The target is the transcriptional regulator MraZ.

Target sequence: MHKFFFSGSTATKIDEKGRFVLPQGMRFGLVENGVLEFSLGLGLGGCLAIYRQSDIQRIVAKFQQKSHLGQYQKFFTLFFSTLYQTTCDKIGRVHIPPTLKKAVGITSEIVIAGVLNKIEIWPKKQYDTQLEAVLSGKDVDMNLAKLTEEAFALLEKPEEEMDDA

Starting minibinder sequence: SEDEALEELEELVDEAEEMAKDGSESNKRKLKTVSSLFTAAATGYFIDGADEDELRAFIAKIKRVLAQ

Predicted complex (target, then binder):
Amino acid sequence: MHKFFFSGSTATKIDEKGRFVLPQGMRFGLVENGVLEFSLGLGLGGCLAIYRQSDIQRIVAKFQQKSHLGQYQKFFTLFFSTLYQTTCDKIGRVHIPPTLKKAVGITSEIVIAGVLNKIEIWPKKQYDTQLEAVLSGKDVDMNLAKLTEEAFALLEKPEEEMDDA
Amino acid sequence: SEDEALEELEELVDEAEEMAKDGSESNKRKLKTVSSLFTAAATGYFIDGADEDELRAFIAKIKRVLAQ
């Protein structure tokens, strides 16, 4: 009945194989029925997000209640086709698929942030820029919306088209 | 209701698509912005647990974009 909520943030680096260490406290919140499995996909505003399996099930159920609306059907097709079910290794390393890494512009430095029901993974520069804009009162919603759509668009295209080579 | 907000949001995207058929750069930019806001709203509602008030905030933003 009680849901573990994710909070706090930490900066870290992705290793040469595209992996980062997920903090132990966040790994604890992803264990369900003794199993550590979760989904990694796009989040809002040009980040990646980690979702619990139970939250994916809830999302599916909510979509099924509204699946008659065509624009939302297109949204869910793209969302689920770019969602990766995965886990971490014994020391907590999570691999970011190259396509997701490219879609959100992750190179080396990231911020791992807990946001209630999910974990967000941000390129550090983007996170710092967004935080600075919020603190200065700038309207960040338009920029985040644009970055979200750009990330989804990149995932829809084959890699060869993204390279234009 | 939430259903009414979801339907209105879809209608606004359809409106932006229809406007962009004129080929103008202004309407093409509006469609791109509206599409981005729709994606954010859908993510918020279906994935992040956003409520009707949050959906209507996105609707208001889209309406402002279309009115520019």
């Amino acid at each position: 009945m009680h849901k573990f909520f994710f909070s706090g943030s930490t900066a870290t680096k992705i290793d040469e194989k595209g992996r980062f260490v997920l903090p132990q406290g966040m790994r604890f919140g992803l264990v369900e029925n003794g199993v550590l499995e979760f989904s990694l996909g796009l989040g809002l505003g040009g980040c990646l997000a980690i979702y619990r399996q139970s939250d994916i099930q809830r999302i599916v159920a909510k979509f099924q209640q509204k699946s008659h609306l065509g624009q939302y059907q297109k949204f869910f097709t793209l969302f689920f086709s770019t969602l990766y079910q995965t886990t971490c290794d014994k020391i907590g390393r999570v691999h970011i698929p190259p396509t997701l890494k490219k879609a959100v512009g992750i190179t080396s430095e990231i911020v791992i942030a807990g946001v209630l029901n999910k974990i967000e993974i941000w390129p550090k520069k983007q996170y710092d820029t967004q935080l600075e804009a919020v603190l200065s009162g700038k309207d960040v919603d338009m920029n985040l919306a644009k970055l979200t759509e750009e990330a989804f668009a990149l995932l829809e295209k084959p890699e060869e088209e993204m390279d234009d080579a | 209701s939430e259903d009414e907000a979801l339907e209105e949001l879809e209608e606004l995207v359809d409106e932006a698509e229809e406007m962009a058929k004129d080929g103008s750069e202004s309407n093409k930019r509006k469609l791109k912005t509206v599409s981005s806001l729709f994606t954010a709203a859908a993510t918020g509602y279906f994935i992040d647990g956003a409520d009707e008030d949050e959906l209507r905030a996105f609707i208001a933003k889209i309406k402002r974009v279309l009115a520019q």

Every structure here is model-generated, and every effect on binding is predicted from those structures rather than measured.

The first design makes four mutations in the starting binder: D14L, S36T, F46R and D48E. Binder Phe46 lies among target Lys62, Phe63, Lys66, Tyr72 and Phe76. Asp14 hydrogen-bonds to target Gln71, Ser36 grazes target Glu149, and Asp48 forms a salt bridge with target Lys118. Given these mutations, the model would expect greatly diminished binding, so the starting sequence remains the running best. The variant cannot be placed reliably on the target. Arginine among aromatic rings and lysines is a plausible cause, although it is not tested alone.

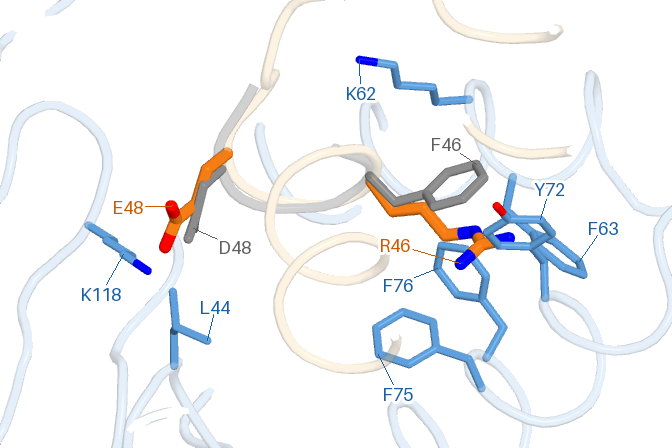
F46R and D48E laid onto the earlier pose, with old side chains in gray, new ones in orange, and target residues including Phe63, Tyr72 and Lys118 in blue. The close-ups each come from a single predicted structure, whose polar contacts are dashed; the text counts only contacts that most of the models share.

The next design makes only D48Y, replacing the aspartate that pairs with target Lys118. The change is predicted to help binding, and this design becomes the running best. Binder Tyr48 rests against target Gly43, Leu44 and Lys118, and hydrogen-bonds to the target's Leu44 backbone and Glu120. Elsewhere, binder Thr39 and Ala40 reach target Thr148 and Ala145, and binder Ile47 gains a backbone hydrogen bond to target Lys118. A broad ring with a polar tip probably offers more here than the salt bridge does.

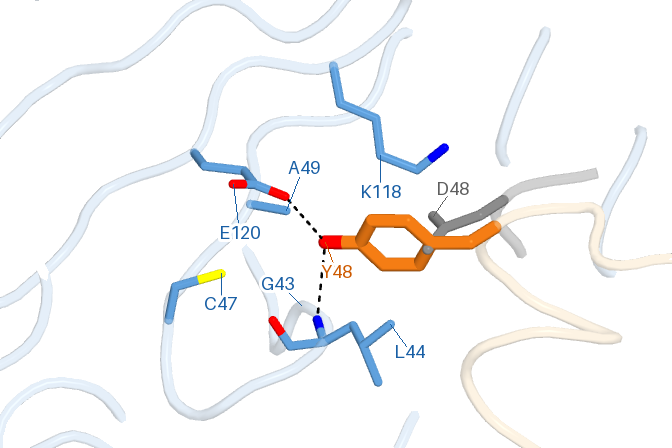
D48Y with target Gly43, Leu44, Lys118 and Glu120.

Now take A42R with Y48T. Binder Ala42 sits against target Tyr72 and Phe75, while Tyr48 makes the contacts just described. The binder bearing this pair is predicted to stick to the target far worse than the running best. No dependable bound arrangement emerges. Arginine may crowd the target's rings, and threonine may be too short to stand in for tyrosine.

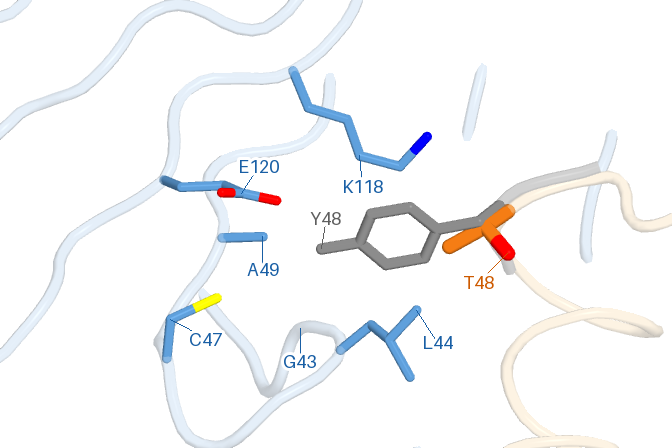
Y48T laid onto the earlier pose, near target Gly43, Leu44, Lys118 and Glu120.

Another design combines T39V, Y48E, I62M and A67R. Binder Thr39 touches target Phe75, Thr148, Glu149 and Phe152, and Tyr48 spans the patch from target Leu44 to Glu120. Ile62 and Ala67, in the binder's third helix, make no lasting contact. Against the running best, predicted binding gives a large advantage to the running best. The model settles on no trustworthy pose, so contacts cannot explain the result, though losing the tyrosine may contribute.

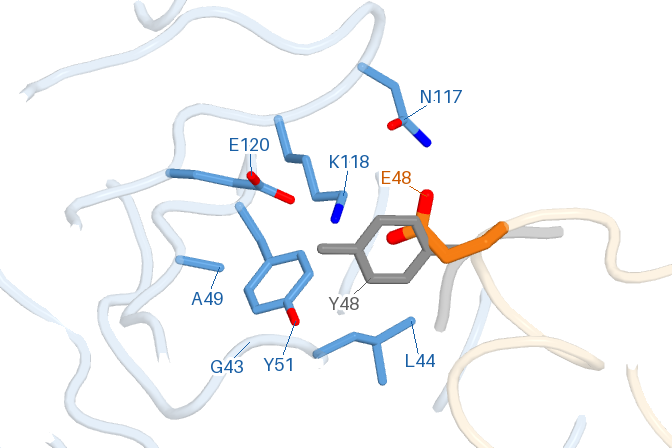
Y48E with target Leu44, Lys118 and Glu120.

Consider V13M with Y48F. Binder Val13 touches target Gln71, and Tyr48 supplies hydrogen bonds to target Leu44 and Glu120 as well as packing. For the binder carrying both mutations, the computed association is disfavored relative to the running best. Met13 still meets target Gln71, and Phe48 still meets target Leu44 and Lys118, but the hydrogen bonds vanish. This suggests that the tyrosine hydroxyl matters, although V13M may share the cost, and other contacts are also lost, including binder Thr43 with target Leu44.

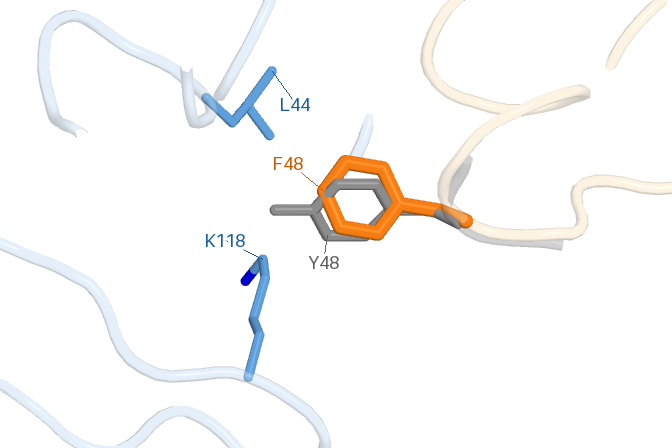
Y48F beside target Leu44 and Lys118, with the old binder laid onto the new pose.

F46M alone replaces the binder ring enclosed by target Lys62, Phe63, Lys66, Tyr72 and Phe76. Given F46M, the model would expect sharply diminished binding, and the mutation is dropped. There is no reliable pose to inspect. Methionine is also hydrophobic, so the likely lesson concerns shape: a flat, rigid ring can fit between aromatic neighbors and the hydrocarbon stems of lysines in a way that a flexible chain cannot.

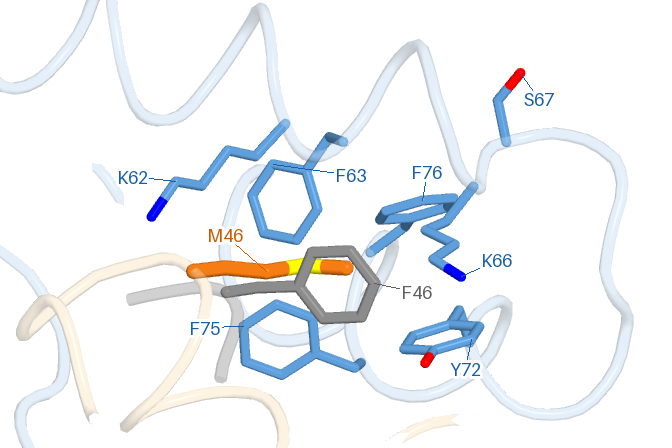
F46M among target Lys62, Phe63, Lys66, Tyr72 and Phe76.

The next design alters the binder's second helix with A40Q, A42Y, T43F and Y48D. Ala40 touches target Ala145, Ala42 touches target Tyr72 and Phe75, Thr43 touches target Leu44 and Phe75, and Tyr48 covers the patch around target Lys118. The combined change hurts predicted binding and is not kept. The binder shifts: Gln40 meets target Leu44, Tyr42 meets target Gln71 and Phe75, Phe43 meets target Gly43, Leu44 and Phe75, and Asp48 regains its salt bridge. Binder Leu6 and Val13 lose hold of target Tyr72 and Gln71, so the added bulk may be levering the first helix away.

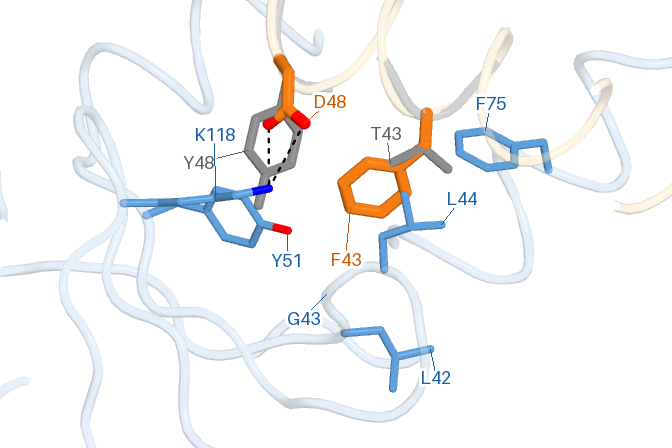
T43F and Y48D near target Gly43, Leu44, Phe75 and Lys118, with the old binder laid onto the new pose.

Now pair E10D with T43Y. Binder Glu10 lies against target Leu69 and Gln71 and hydrogen-bonds to the target backbone at Gly70 and Gln71, while Thr43 touches target Leu44 and Phe75. The binder bearing these mutations is expected to stick better than the running best, and both are carried forward. Asp10 keeps the old contacts except the bond to target Gly70. Tyr43 hydrogen-bonds to the backbone of target Leu42 and spreads across target Leu42, Gly43, Leu44, Phe75, Phe79, Thr148 and Phe152. Binder Glu17 also gains a salt bridge with target Lys74. Wider coverage of a mostly nonpolar surface is an attractive explanation, but this design does not separate the two mutations.

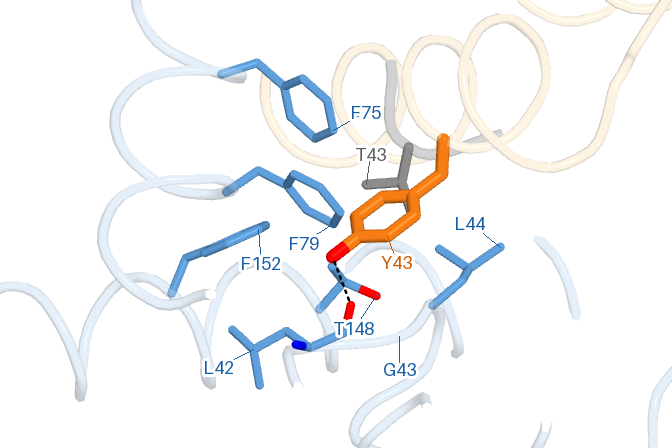
T43Y with target Leu42, Leu44, Phe75, Phe79 and Phe152.

L9R and D14A both fall in the binder's first helix, where Leu9 only brushes target Tyr72 and Asp14 hydrogen-bonds to target Gln71. Comparing this pair with the running best, the predicted advantage goes to the running best by a wide margin. Arg9 leans on target Tyr72 and hydrogen-bonds to it, whereas Ala14 hardly reaches target Gln71. The lost bond or the added positive charge near a lysine-rich surface may matter, but the contacts do not account for so large an effect.

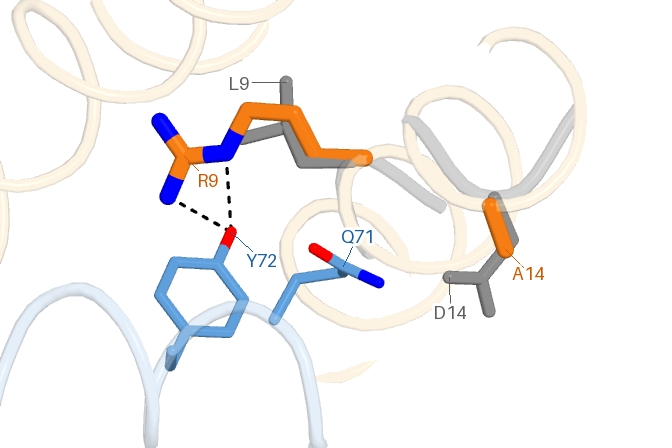
L9R and D14A with target Gln71 and Tyr72.

F46V puts a small, branched side chain where the binder's ring meets target Lys62, Phe63, Lys66, Tyr72 and Phe76. For the binder carrying F46V, the modelled association is strongly disfavored relative to the running best. Val46 reaches only target Ile59 and Phe76, and binder Tyr43 changes some of its partners. Valine probably leaves much of the pocket empty. Together with the methionine result, this suggests that the site needs the size and shape of the ring.

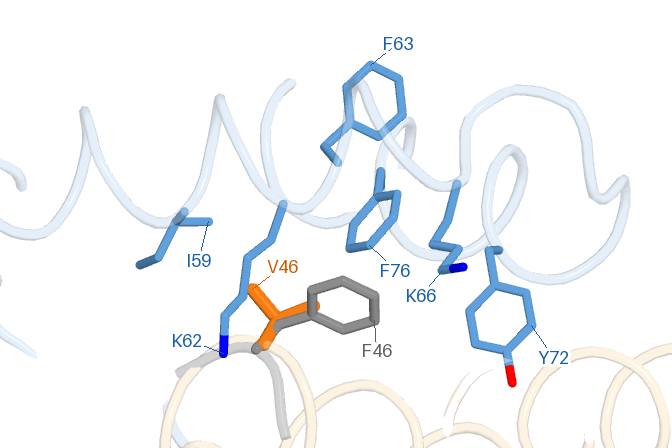
F46V among target Ile59, Phe63, Tyr72 and Phe76.

The next design brings together D14N, T33E, I47F and Y48D. Binder Asp14 hydrogen-bonds to target Gln71, Thr33 touches target Met142, Ile47 lies against target Tyr51, Ile59 and Phe79, and Tyr48 engages target Leu44 and Lys118. Given these four mutations, the model would expect improved binding, and all pass into the running best.

Asn14 preserves the hydrogen bond, Glu33 has no persistent partner, and Asp48 restores the salt bridge to target Lys118. Phe47 keeps the isoleucine's partners, adding target Phe75 and a backbone hydrogen bond to target Asn117. Binder Tyr43 leaves target Leu42 and Phe79, now touching target Lys118 and hydrogen-bonding to target Tyr51. Fuller aromatic packing at position 47 may contribute, though no mutation is isolated. Notice that Tyr48, helpful earlier, is dispensable in this combination.

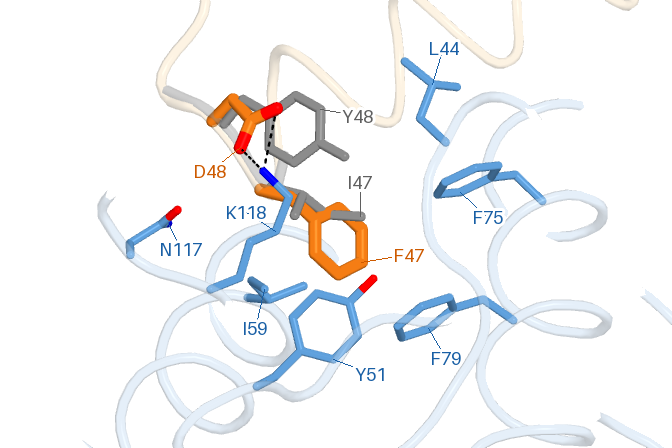
I47F and Y48D with target Tyr51, Ile59, Phe75, Phe79, Asn117 and Lys118.

Y43I replaces the binder tyrosine that lies against target Gly43, Leu44, Phe75 and Lys118 and hydrogen-bonds to target Tyr51. The change is predicted to hurt binding severely, so tyrosine stays. Ile43 retains only target Leu44 and Phe75, much as the original threonine does. A short side chain that branches near the backbone apparently lacks the reach this site favors.

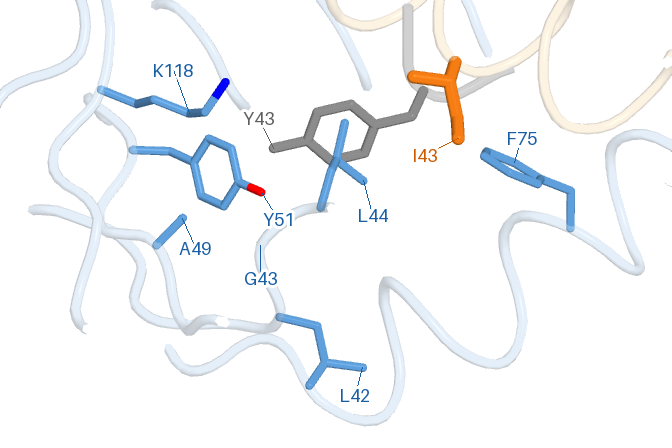
Y43I with target Gly43, Leu44, Tyr51, Phe75 and Lys118.

Now consider D10E, F38T, A42F and F47I. Binder Asp10 contacts target Leu69 and Gln71, Phe38 covers target Gln71 and Tyr72, Ala42 meets target Tyr72 and Phe75, and Phe47 sits among target Tyr51, Ile59, Phe75 and Phe79. The binder bearing this set is predicted to stick much worse than the running best. Glu10 bonds to the target backbone at Gly70 and Gln71, and Phe42 adds contact with target Gln71. However, Thr38 makes no stable contact, and Ile47 lacks the bond to target Asn117. Removing two rings while crowding position 42 could explain the loss.

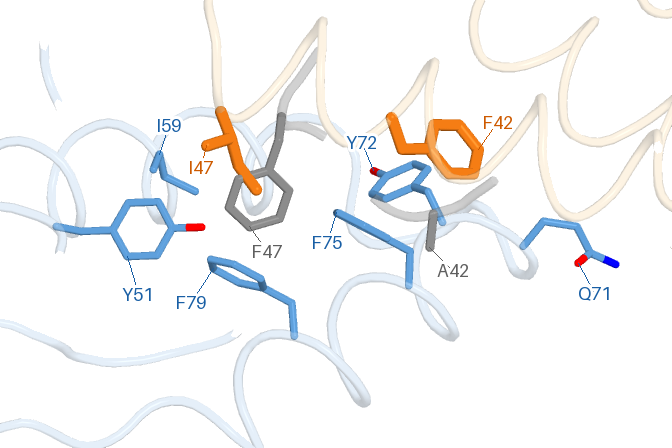
F47I and A42F with target Tyr51, Ile59, Tyr72, Phe75 and Phe79.

D3T and Y43R replace binder Asp3, which forms a salt bridge with target Lys66, and binder Tyr43, which reaches past target Leu44 and Phe75 to Tyr51. In predicted binding, this design versus the running best ends heavily in favor of the running best. Thr3 scarcely meets target Lys66, and Arg43 touches only target Leu44. The lost ion pair and the lost ring may both count, and arginine is probably unwelcome near target Lys118.

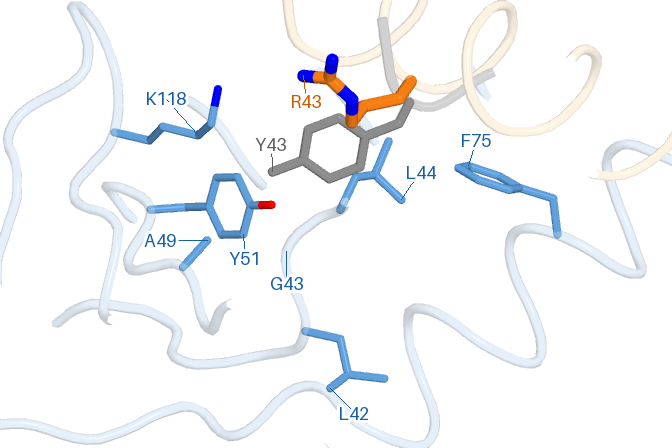
Y43R with target Leu44, Tyr51, Phe75 and Lys118.

A42I enlarges the binder's methyl group facing target Tyr72 and Phe75. For the binder carrying A42I, association is predicted to be disfavored relative to the running best. Ile42 has the same partners, and binder Phe47 even gains target Phe76, so the contacts alone do not explain the result. Tight space is a reasonable inference, since the designs with arginine, tyrosine or phenylalanine here also fall behind.

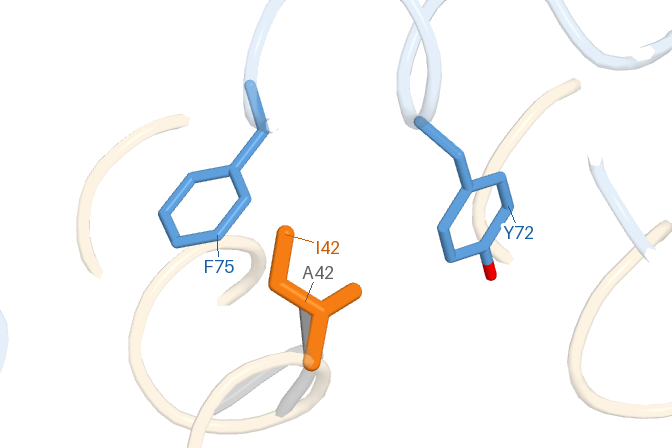
A42I beside target Tyr72 and Phe75, with the old binder laid onto the new pose.

Another design combines L9V, N14W, F47W and D48E. Binder Leu9 skims target Tyr72, Asn14 hydrogen-bonds to target Gln71, Phe47 occupies the pocket at target Tyr51 and Phe79, and Asp48 pairs with target Lys118. Given these mutations, the model would expect much weaker binding, and none is kept. Val9 remains marginal, Trp14 lies across target Gly70, Gln71 and Lys74, and Trp47 adds target Phe76. Yet these positions lose their hydrogen bonds to target Gln71 and Asn117, and Glu48 forms no salt bridge. Extra bulk seems a poor trade for those polar links.

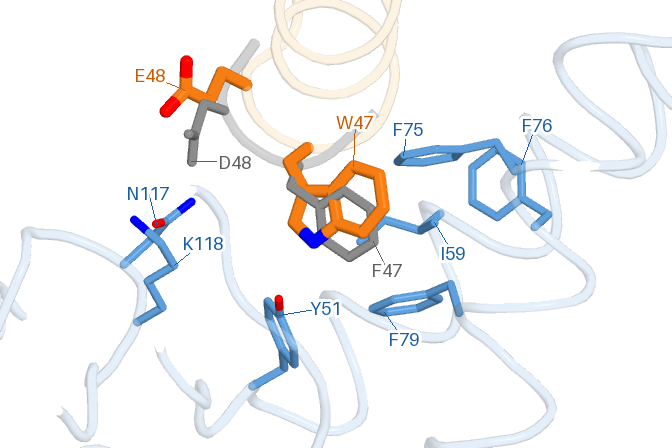
F47W and D48E with target Tyr51, Phe76, Phe79, Asn117 and Lys118.

Next come D3W, A40W, A42M and F47M. Binder Asp3 pairs with target Lys66, Ala40 grazes target Leu44, Ala42 faces target Tyr72 and Phe75, and Phe47 meets target Tyr51, Ile59, Phe75 and Phe79. The combined change greatly hurts computed binding and is discarded. Trp3, Trp40 and Met42 touch the same partners, but the salt bridge is gone. Met47 gains target Phe76 while losing target Tyr51 and Asn117, and binder Tyr43 also loses its bond to target Tyr51. Added hydrophobic surface again appears unable to replace specific interactions.

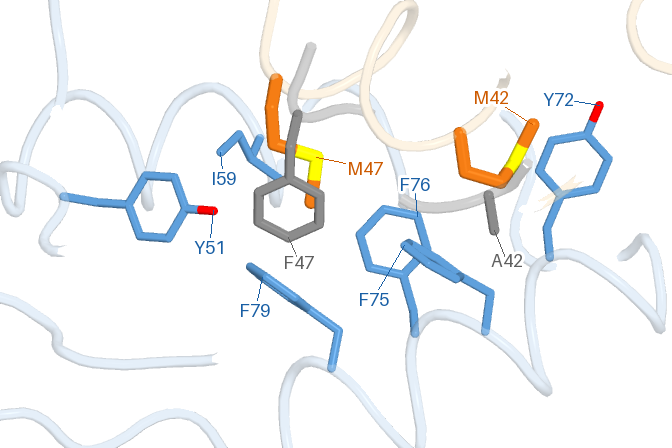
F47M and A42M with target Tyr51, Ile59, Tyr72, Phe75 and Phe79.

L6V shortens a side chain in the binder's first helix that rests against target Lys66 and Tyr72. The binder bearing L6V is expected to stick about as well as the running best, which keeps its leucine. Val6 preserves those contacts and the backbone hydrogen bond to target Tyr72, a residue that binder Asp10 now touches too. The position probably tolerates valine because it still reaches, and a backbone bond needs no particular side chain.

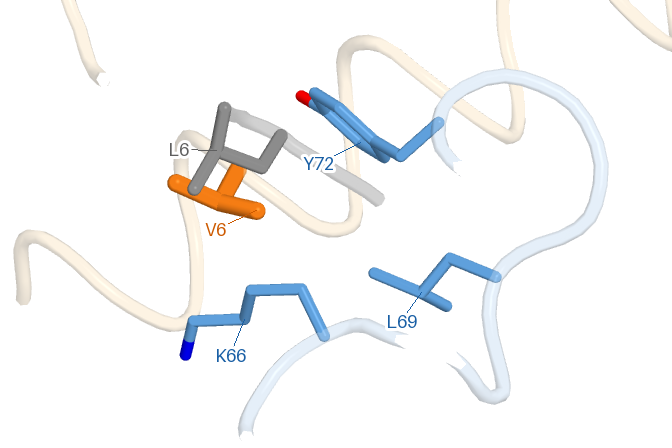
L6V with target Lys66, Leu69 and Tyr72.

Y43M exchanges the binder ring that touches target Gly43, Leu44, Phe75 and Lys118 and hydrogen-bonds to target Tyr51. For Y43M versus the running best, the predicted binding advantage lies with the running best. Met43 keeps target Gly43, Leu44 and Phe75 but loses target Tyr51 and Lys118. The penalty is smaller than with isoleucine, perhaps because methionine reproduces more of the tyrosine's reach, though it has no hydroxyl.

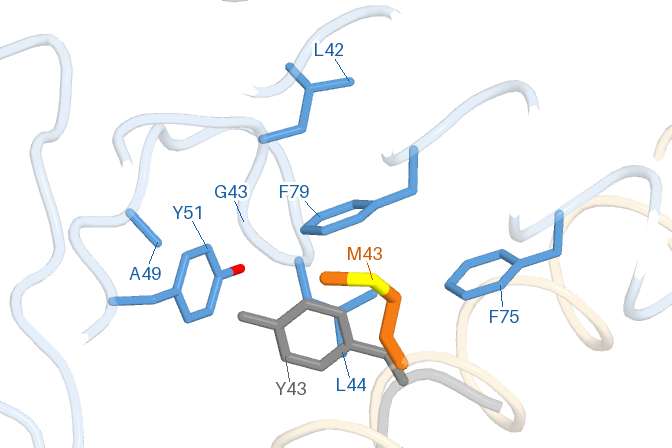
Y43M with target Gly43, Leu44, Tyr51 and Phe75.

The best design overall carries E10D, D14N, T33E, T43Y and I47F, with position 48 back at its original aspartate. It is predicted to bind far better than the starting binder, and its interface is modelled with confidence.

Final sequence: SEDEALEELDELVNEAEEMAKDGSESNKRKLKEVSSLFTAAAYGYFFDGADEDELRAFIAKIKRVLAQ

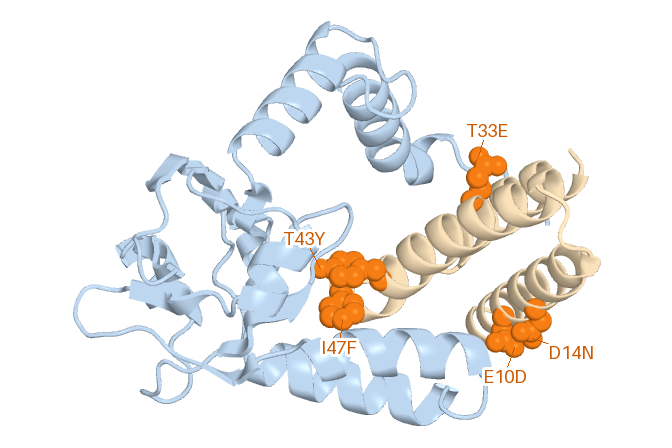
The whole final complex, with the target in pale blue, the binder in pale orange, and side chains that differ from the start as orange spheres.

Against MraZ, the predictions favor an aromatic core on the binder's second helix. Phe46 fills the pocket around target Phe63, Tyr72 and Phe76, where methionine and valine are both very costly. Tyr43 covers target Leu44 and Phe75 and hydrogen-bonds to target Tyr51, outperforming isoleucine and methionine. Phe47 suits the pocket at target Tyr51, Ile59, Phe75 and Phe79, although its support comes only from combined mutations. Beside these rings, binder position 42 does best as a small alanine.

Around the core, the favored design pairs binder Asp3, Glu17 and Asp48 with target Lys66, Lys74 and Lys118, respectively. Position 48 can also take tyrosine, which beats aspartate in the starting background. Binder Asp10 and Asn14 hydrogen-bond to target Gln71, while binder Phe38 and Leu6 lie against target Tyr72, with valine serving about equally at position 6. The predictions disfavor designs that remove the core rings, enlarge position 42, bring arginine to this lysine-rich interface, or trade hydrogen bonds and salt bridges for bulk.